Mutating a minibinder against a bacterial lipocalin-like protein

The target is a bacterial protein containing a lipocalin-like domain, and the binder is a helical miniprotein of 67 residues. Every structure and binding effect described here comes from computation, and none is an experimental finding.

Target sequence: MTRSFTLLLLVLGACTGDPYKDDSTTDDTNTTDDTNTTDDTNTDDTDDSGTASKLIGSWLSEGENLSPLFAGSFFKYVSVSAVFVADGTYDVQAVDQAGSTYDLTGTYTIDETTTPASILLNQATPNVVTAEGIYEVDDADLLTYEVVQTDPNPYSFVAPTPETGFGSTSGPGLNPGDNVQKYVRQ

Starting binder: QEVSDEQFDRIMREIREALREADDPLELLLGILAEVMVDPIFTGKQQRRFFAFFDREKPILERQRRQ

A model of the two together, with the target as the first chain:
């Protein structure tokens, strides 16, 4: 999935620069000895009888529902769709102004004992990362959703928690509320 | 459709050019970091390359801003 067209058109303008190719990458992107913290498979708490979490289903974020960061000067997304499956898998697709698509897939676990609820994402594609945060589905089927990548996390971005609430993702370059997304059920 | 290393190299060149042209290069660099951290489509290798670049540039830009 390429993000370069969006960055080129919207962030960098018409400028071209020197090749900066010699970084210290040591091809450790796929240490496939992944953690297998598998005993946290709480999908059995969401039984097949229809008492599943309200998060389950298909969701769309567009227009004023896009987070300020996703609609902002660098990414310029026009839509983000998300599917949360009862088996604990998810798929996310972002679409930018140029029509390029960015597809993220992985697994998730949730804790609905708090309001807002918490969520942990283990992204598998396009790369292996961990993201975490909070969500809430209201009675009108509006999903409020705020997550940030926490592993790798070399600049110590702080994810929102049920206690700190929506708008509380913090870190360099973030204003409060920049990372809050809203989705309508499809 | 992950970001290839060639695409990432081009992105990094364009970021450097934008920083040279920006009215407030430090503000721009911090905004780019936030976008990289929120949307994890970049590989871990690419993120480490960006973070190394960020660590080098931030103190330079901080010093320039105080001018």
């Amino acid at each position: 999935m390429t993000r370069s067209f969006t960055l080129l058109l919207l962030v960098l303008g018409a400028c071209t620069g020197d090749p900066y190719k010699d970084d210290s990458t040591t091809d450790d992107t796929n240490t496939t000895d992944d953690t297998n913290t598998t005993d946290d498979t709480n999908t059995d708490d969401t039984d097949d009888s229809g008492t599943a979490s309200k998060l389950i289903g298909s969701w769309l974020s567009e227009g004023e529902n896009l987070s300020p960061l996703f609609a902002g000067s660098f990414f310029k997304y026009v839509s983000v769709s998300a599917v949360f499956v009862a088996d604990g898998t998810y798929d996310v697709q972002a679409v930018d102004q140029a029509g390029s698509t960015y597809d993220l897939t992985g697994t998730y676990t949730i804790d609905e004992t708090t309001t807002p609820a918490s969520i942990l994402l283990n992204q598998a594609t396009p790369n292996v990362v961990t993201a975490e945060g909070i969500y809430e589905v209201d009675d009108a089927d509006l999903l409020t959703y705020e997550v940030v990548q926490t592993d790798p996390n070399p600049y110590s971005f702080v994810a929102p928690t049920p206690e700190t609430g929506f708008g509380s993702t913090s870190g360099p370059g973030l204003n409060p509320g920049d990372n809050v997304q809203k989705y309508v059920r499809q | 459709q992950e970001v290839s290393d060639e695409q990432f190299d081009r992105i990094m060149r364009e970021i450097r050019e934008a920083l040279r042209e920006a009215d407030d290069p430090l503000e721009l660099l911090l905004g780019i970091l936030a976008e990289v951290m929120v949307d994890p489509i970049f590989t871990g290798k690419q993120q480490r390359r960006f973070f190394a670049f960020f660590d080098r540039e931030k103190p330079i830009l901080e010093r320039q801003r105080r001018q």

The starting design sits mainly on the target's loops, using its second helix and the loop that follows. Binder Leu33, Ala34 and Met37 gather around target Phe157, while binder Glu35 hydrogen bonds to the backbone of target Phe74 and Phe75. Binder Val38 rests on target Leu69 and Phe70, and binder Asp39 hydrogen bonds to target Tyr77. From the third helix, binder Phe51, Phe54 and Asp55 meet target Tyr155. Each step mutates the running best, which begins as this design.

Step 1. How does the variant with Gln1→Ser and Arg56→Glu bind the target compared with the running best?

Prediction: It binds much more tightly and becomes the running best, carrying both mutations forward. At the binder's N-terminus, Gln1 only grazes target Thr101, and Ser1 lightly brushes a wider patch that includes Tyr102 and Asp103. Position 56, in the third helix, has no lasting target contact as either Arg or Glu. The pose shifts, bringing binder Ala34 against target Leu69, Glu35 against target Ser73 and Met37 against target Gln149. This new seating may explain the gain, but neither mutation can be credited alone.

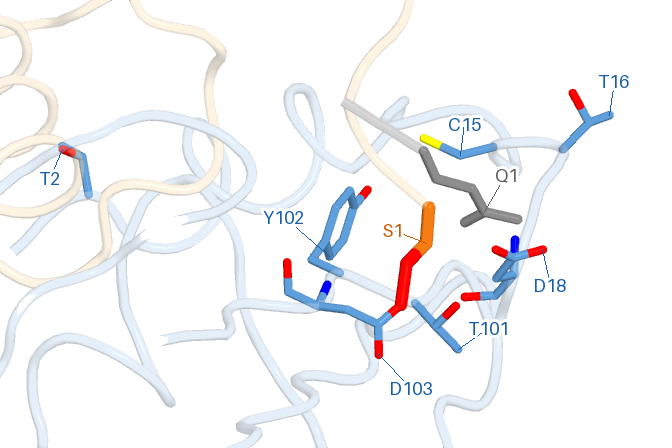
Gln1→Ser near target Thr101, Tyr102 and Asp103, with the old side chain gray, the new one orange and target residues blue. Only one of the repeated predictions is pictured each time, with dashes for its possible hydrogen bonds; some don't hold up in repeat predictions, and the text doesn't count them.

Step 2. Do Gln7→Leu and Met37→Leu make the binder stickier to the target?

Prediction: No, far less sticky, so both are dropped. Gln7, in the first helix, only skims target Cys15. Met37, in the second, lies against target Gln149, Asn153 and Phe157 and shares a backbone hydrogen bond with Gln149. The variant has no reliable pose, so its contacts are unknown. Branched leucine may fit poorly where flexible methionine lies, although the mutation at position 7 could also be responsible.

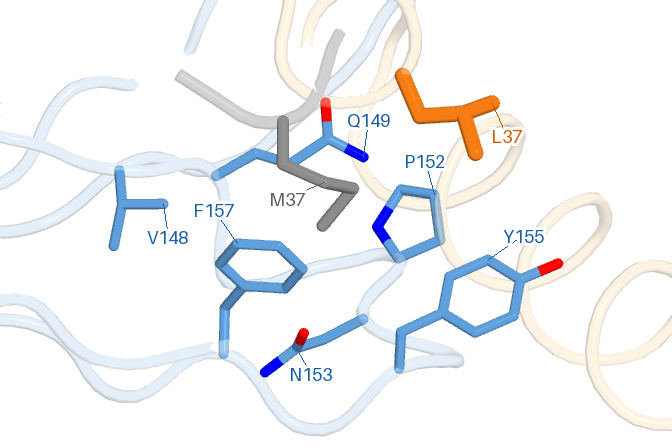
Met37→Leu, overlaid on the earlier pose, near target Gln149, Asn153 and Phe157.

Step 3. Do Ser1→Ala and Met37→Lys undermine what the running best already does well?

Prediction: Yes, they undermine it badly, and neither is kept. Again the binder cannot be placed with confidence. Alanine removes the hydroxyl from a lightly touching terminus, while lysine puts a charge where methionine meets the ring of target Phe157. The cost of burying that charge is a plausible cause, but the pairing leaves it unproven.

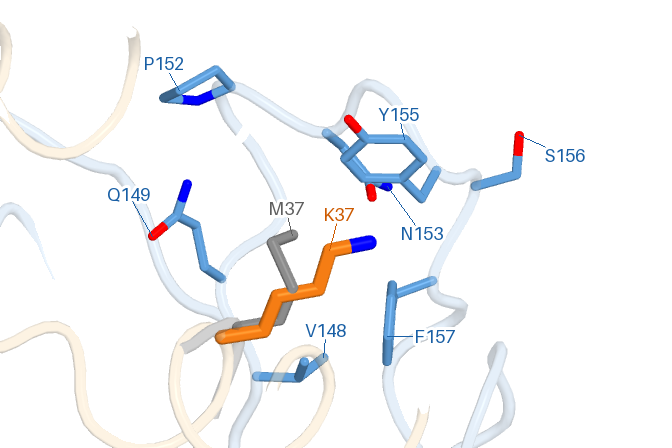
Met37→Lys, overlaid on the earlier pose, near target Gln149, Tyr155 and Phe157.

Step 4. How should the Ile15→Met variant rank against the running best in binding?

Prediction: Far below it, so Ile15 stays. This first-helix residue rests on target Phe74, and with methionine no dependable pose emerges. Both side chains are hydrophobic, so isoleucine's compact, branched shape may matter, either against that ring or in supporting the binder's fold.

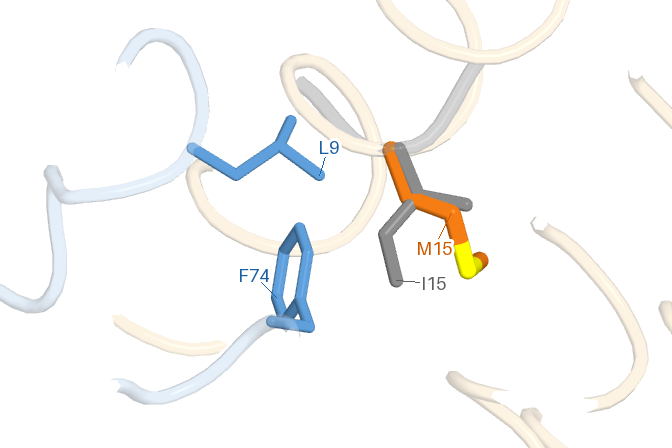
Ile15→Met, overlaid on the earlier pose, near target Leu9 and Phe74.

Step 5. Where does the Asp39→Leu variant stand relative to the running best?

Prediction: Ahead of it in binding, and it becomes the running best. In the loop after the second helix, Asp39 lies against target Phe70 and Tyr77 and hydrogen bonds to the latter. Leucine gives up that bond, stays against both rings and reaches target Leu104. A nonpolar side chain probably suits this oily pocket better than a carboxylate, which is costly to strip of water.

Elsewhere, binder Ser1 gains hydrogen bonds to target Thr101 and Asp103, and binder Ala18 meets target Phe74. Binder Glu14, Met37 and Ile41 lose touch with target Val11, Asn153 and Leu104, respectively.

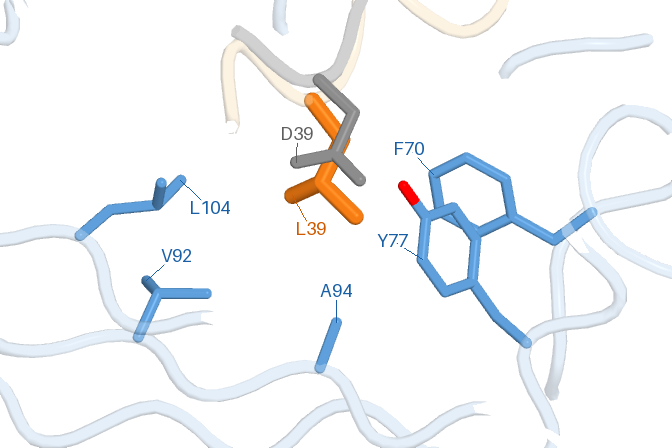
Asp39→Leu among target Phe70, Tyr77, Val92, Ala94 and Leu104.

Step 6. What does Ala34→Arg do to the strength of the complex?

Prediction: Nothing notable, and alanine stays. Both residues sit in the second helix against target Leu69, Phe157, Gly173 and Leu174. Arginine adds hydrogen bonds to the backbone of target Pro172 and Gly173, but binder Leu30, Glu35 and Leu39 each give up some packing. The gains and losses may cancel.

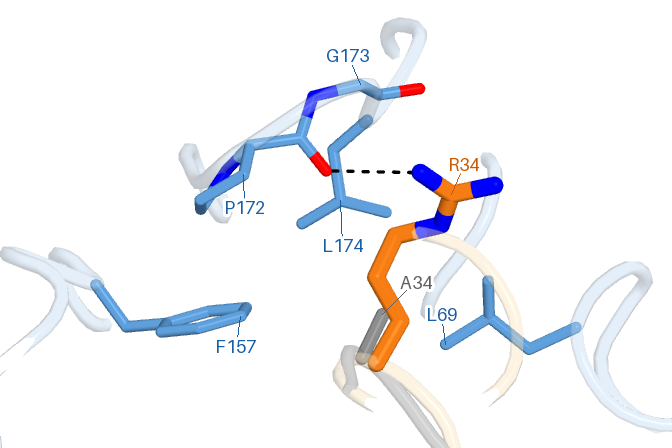
Ala34→Arg beside target Leu69, Phe157, Pro172, Gly173 and Leu174.

Step 7. How does the Leu33→Val variant bind compared with the running best?

Prediction: About as tightly, and it is not adopted. From the second helix, Leu33 spans target Tyr155, Phe157 and Pro172. The shorter valine reaches only Tyr155, while binder Met37 regains target Asn153. Leucine's extra reach appears dispensable.

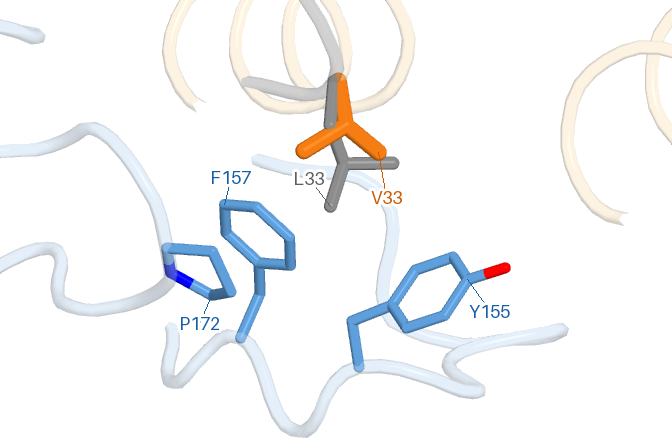
Leu33→Val beside target Tyr155, Phe157 and Pro172.

Step 8. Do Glu2→Arg and Leu39→Phe make the binder stickier?

Prediction: No, about equally sticky, so neither is carried forward. Near the N-terminus, position 2 leans on target Pro126 with either charge. Phe39 keeps leucine's partners and extends to target Val80, Val92 and Ala94. The pocket seems to have room for a ring, but filling it further brings no evident gain in this pairing.

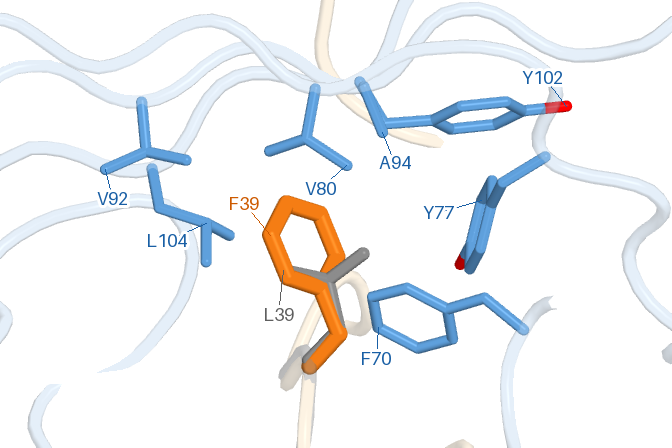
Leu39→Phe among target Phe70, Tyr77, Val80, Val92, Ala94 and Leu104.

Step 9. Do Glu2→Ser and Leu30→Phe undermine what the running best does well?

Prediction: No, the variant keeps pace, though it does not replace the running best. Serine loosens the touch on target Pro126. In the second helix, Phe30 rests on target Pro172 just as leucine does. Aromatic rings often stack well on proline, but no advantage shows here.

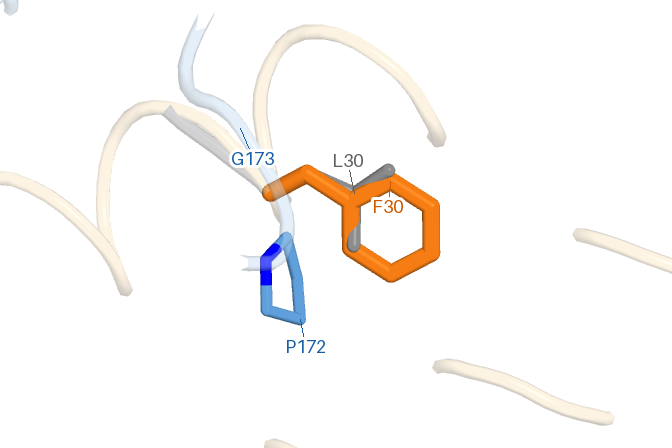
Leu30→Phe beside target Pro172 and Gly173.

Step 10. How should the variant with Glu14→Gln and Ala34→Glu rank against the running best?

Prediction: Far below it in binding, and both mutations are discarded. Position 14, in the first helix, trades a faint touch on target Phe74 for one on target Leu10. Glu34 keeps target Leu69 but loses Phe157, Gly173 and Leu174. The pose shifts, and binder Ser1 loses its hydrogen bonds to target Thr101 and Asp103.

Since arginine is tolerated at 34, size alone is an unlikely cause. Glutamate cannot donate hydrogen bonds to backbone carbonyls as arginine can, and its charge may suit these nonpolar neighbours poorly. A contribution from Gln14 remains possible.

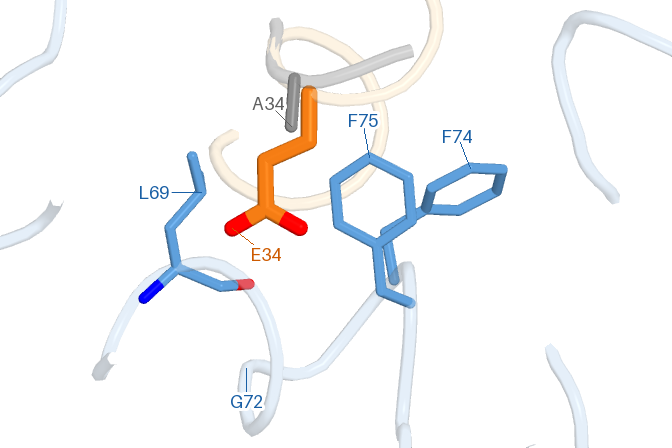
Ala34→Glu, with the old binder overlaid on the new pose, near target Leu69, Gly72, Phe74 and Phe75.

Step 11. Where does the Val36→Ile variant stand relative to the running best?

Prediction: Level with it in binding, so valine remains. Either side chain lies against target Phe75 from the second helix, and isoleucine's extra carbon finds no new partner.

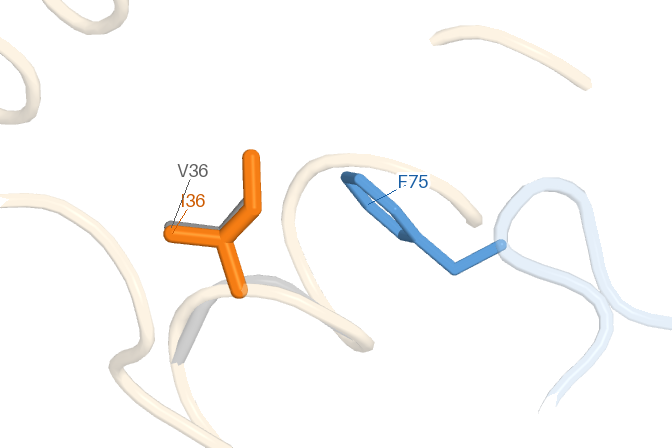
Val36→Ile beside target Phe75.

Step 12. What does Glu35→Ile do to the strength of the complex?

Prediction: Very little, and glutamate is retained. From the second helix, Glu35 touches target Leu69 and hydrogen bonds to target Ser73 and the backbone of Phe74 and Phe75. Isoleucine keeps only the packing on Phe75, and nearby contacts rearrange, with binder Ile32 joining that ring and Ile41 leaving it. The hydrogen bonds may do little more than repay the cost of taking glutamate out of water.

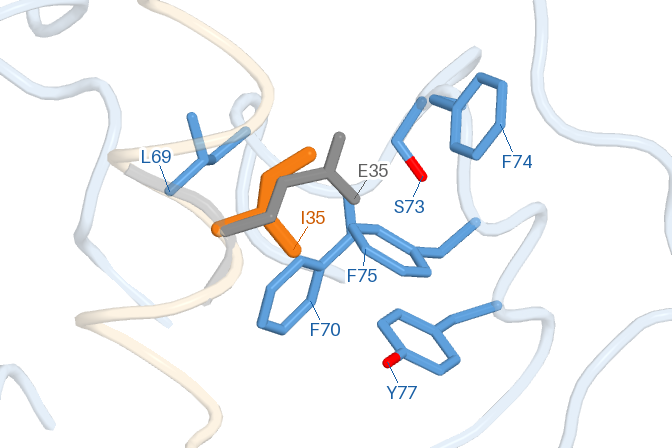
Glu35→Ile near target Leu69, Ser73, Phe74 and Phe75.

Step 13. How does the variant with Ile11→Lys and Ile41→Met bind compared with the running best?

Prediction: Much the same, and neither mutation is kept. In the first helix, Ile11 only brushes target Phe74 and Phe75, whereas lysine lies along Phe75 and hydrogen bonds to target Tyr102. In the binder's loop, Met41 keeps isoleucine's contacts with target Phe75 and Tyr102 and adds Tyr77. Binder Glu35 loses its bond to target Ser73, but the contacts do not clearly explain why the additions yield nothing.

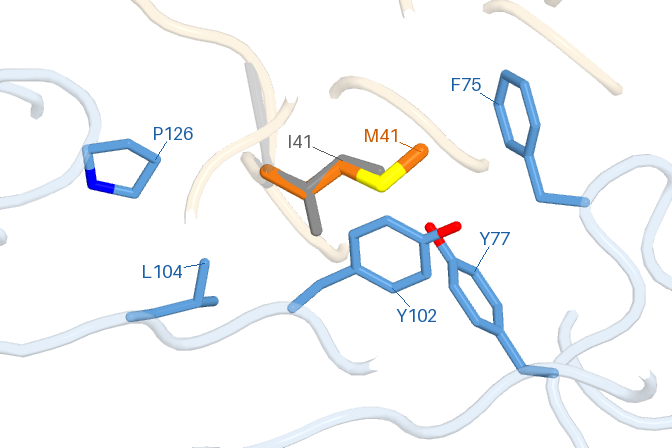
Ile41→Met among target Phe75, Tyr77, Tyr102 and Leu104.

Step 14. Does Thr43→Ile make the binder stickier?

Prediction: No, about equally sticky, so threonine stays. This loop position only skims target Pro126 and Asn127 with either residue, and binder Glu2 slips off Pro126. There is probably too little contact for a more hydrophobic side chain to help.

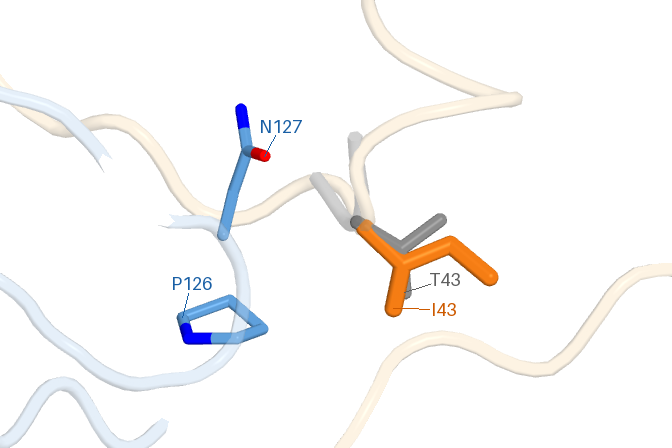
Thr43→Ile near target Pro126 and Asn127.

Step 15. Does Leu30→Ala undermine what the running best does well?

Prediction: No, it keeps pace, and the running best is unchanged. Even alanine touches target Pro172, and binder Met37 again picks up target Asn153. Taken with the phenylalanine variant, this suggests that size matters little at position 30.

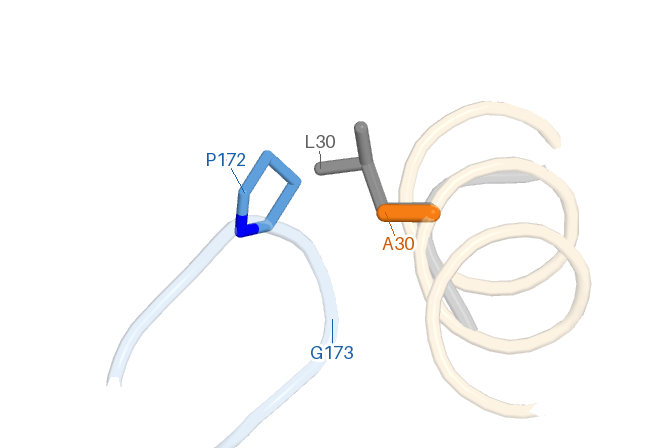
Leu30→Ala, with the old binder overlaid on the new pose, beside target Pro172 and Gly173.

Step 16. How should the variant with Met37→Asn and Pro40→Arg rank against the running best?

Prediction: Level with it in binding, and it is not adopted. Asn37 preserves the backbone hydrogen bond to target Gln149 and the contact with Phe157, but no longer packs against Gln149. In the loop, Arg40 retains proline's backbone bond to target Gln123 and its contact with Val129. It also adds a side-chain bond to Gln123 and reaches target Ala131 and Gln149, while binder Leu39 loses target Leu104. Methionine is therefore not indispensable at 37, although arginine may be making up for its loss.

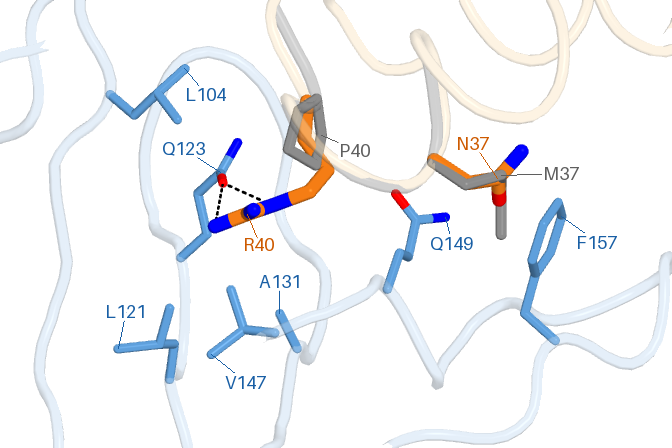
Pro40→Arg and Met37→Asn near target Gln123, Ala131, Gln149 and Phe157.

The best design overall comes from step 5 and carries Gln1→Ser, Arg56→Glu and Asp39→Leu. It is predicted to bind far better than the start, with a confidently modelled interface.

Final binder: SEVSDEQFDRIMREIREALREADDPLELLLGILAEVMVLPIFTGKQQRRFFAFFDEEKPILERQRRQ

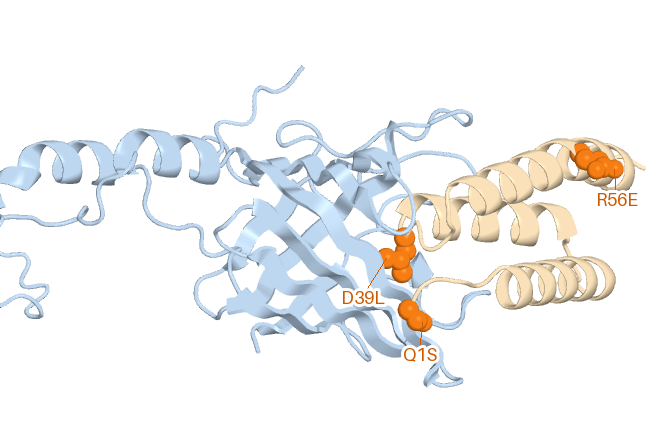
The final complex, with the target pale blue, the binder pale orange and side chains that differ from the start as orange spheres.

The predictions favor a binder that lays its second helix and following loop against the target's aromatic and other nonpolar side chains. The clearest preference is for a hydrophobic residue at binder position 39, beside target Phe70, Tyr77 and Leu104, where leucine suffices. They also favor isoleucine over methionine at 15, against target Phe74, and the pair of Ser1 and Glu56. Binder Val38 and the third-helix residues around target Tyr155 remain at the interface but are untested.

Near target Phe157, the predictions support alanine or arginine at binder position 34 and methionine at 37, or asparagine when accompanied by Arg40. Glutamate at 34 and leucine or lysine at 37 are best avoided, with the caution that each appears only alongside another mutation. Positions 2, 30, 33, 35, 36 and 43 tolerate the substitutions tried, and extra bulk or hydrogen bonds do not by themselves promise tighter predicted binding.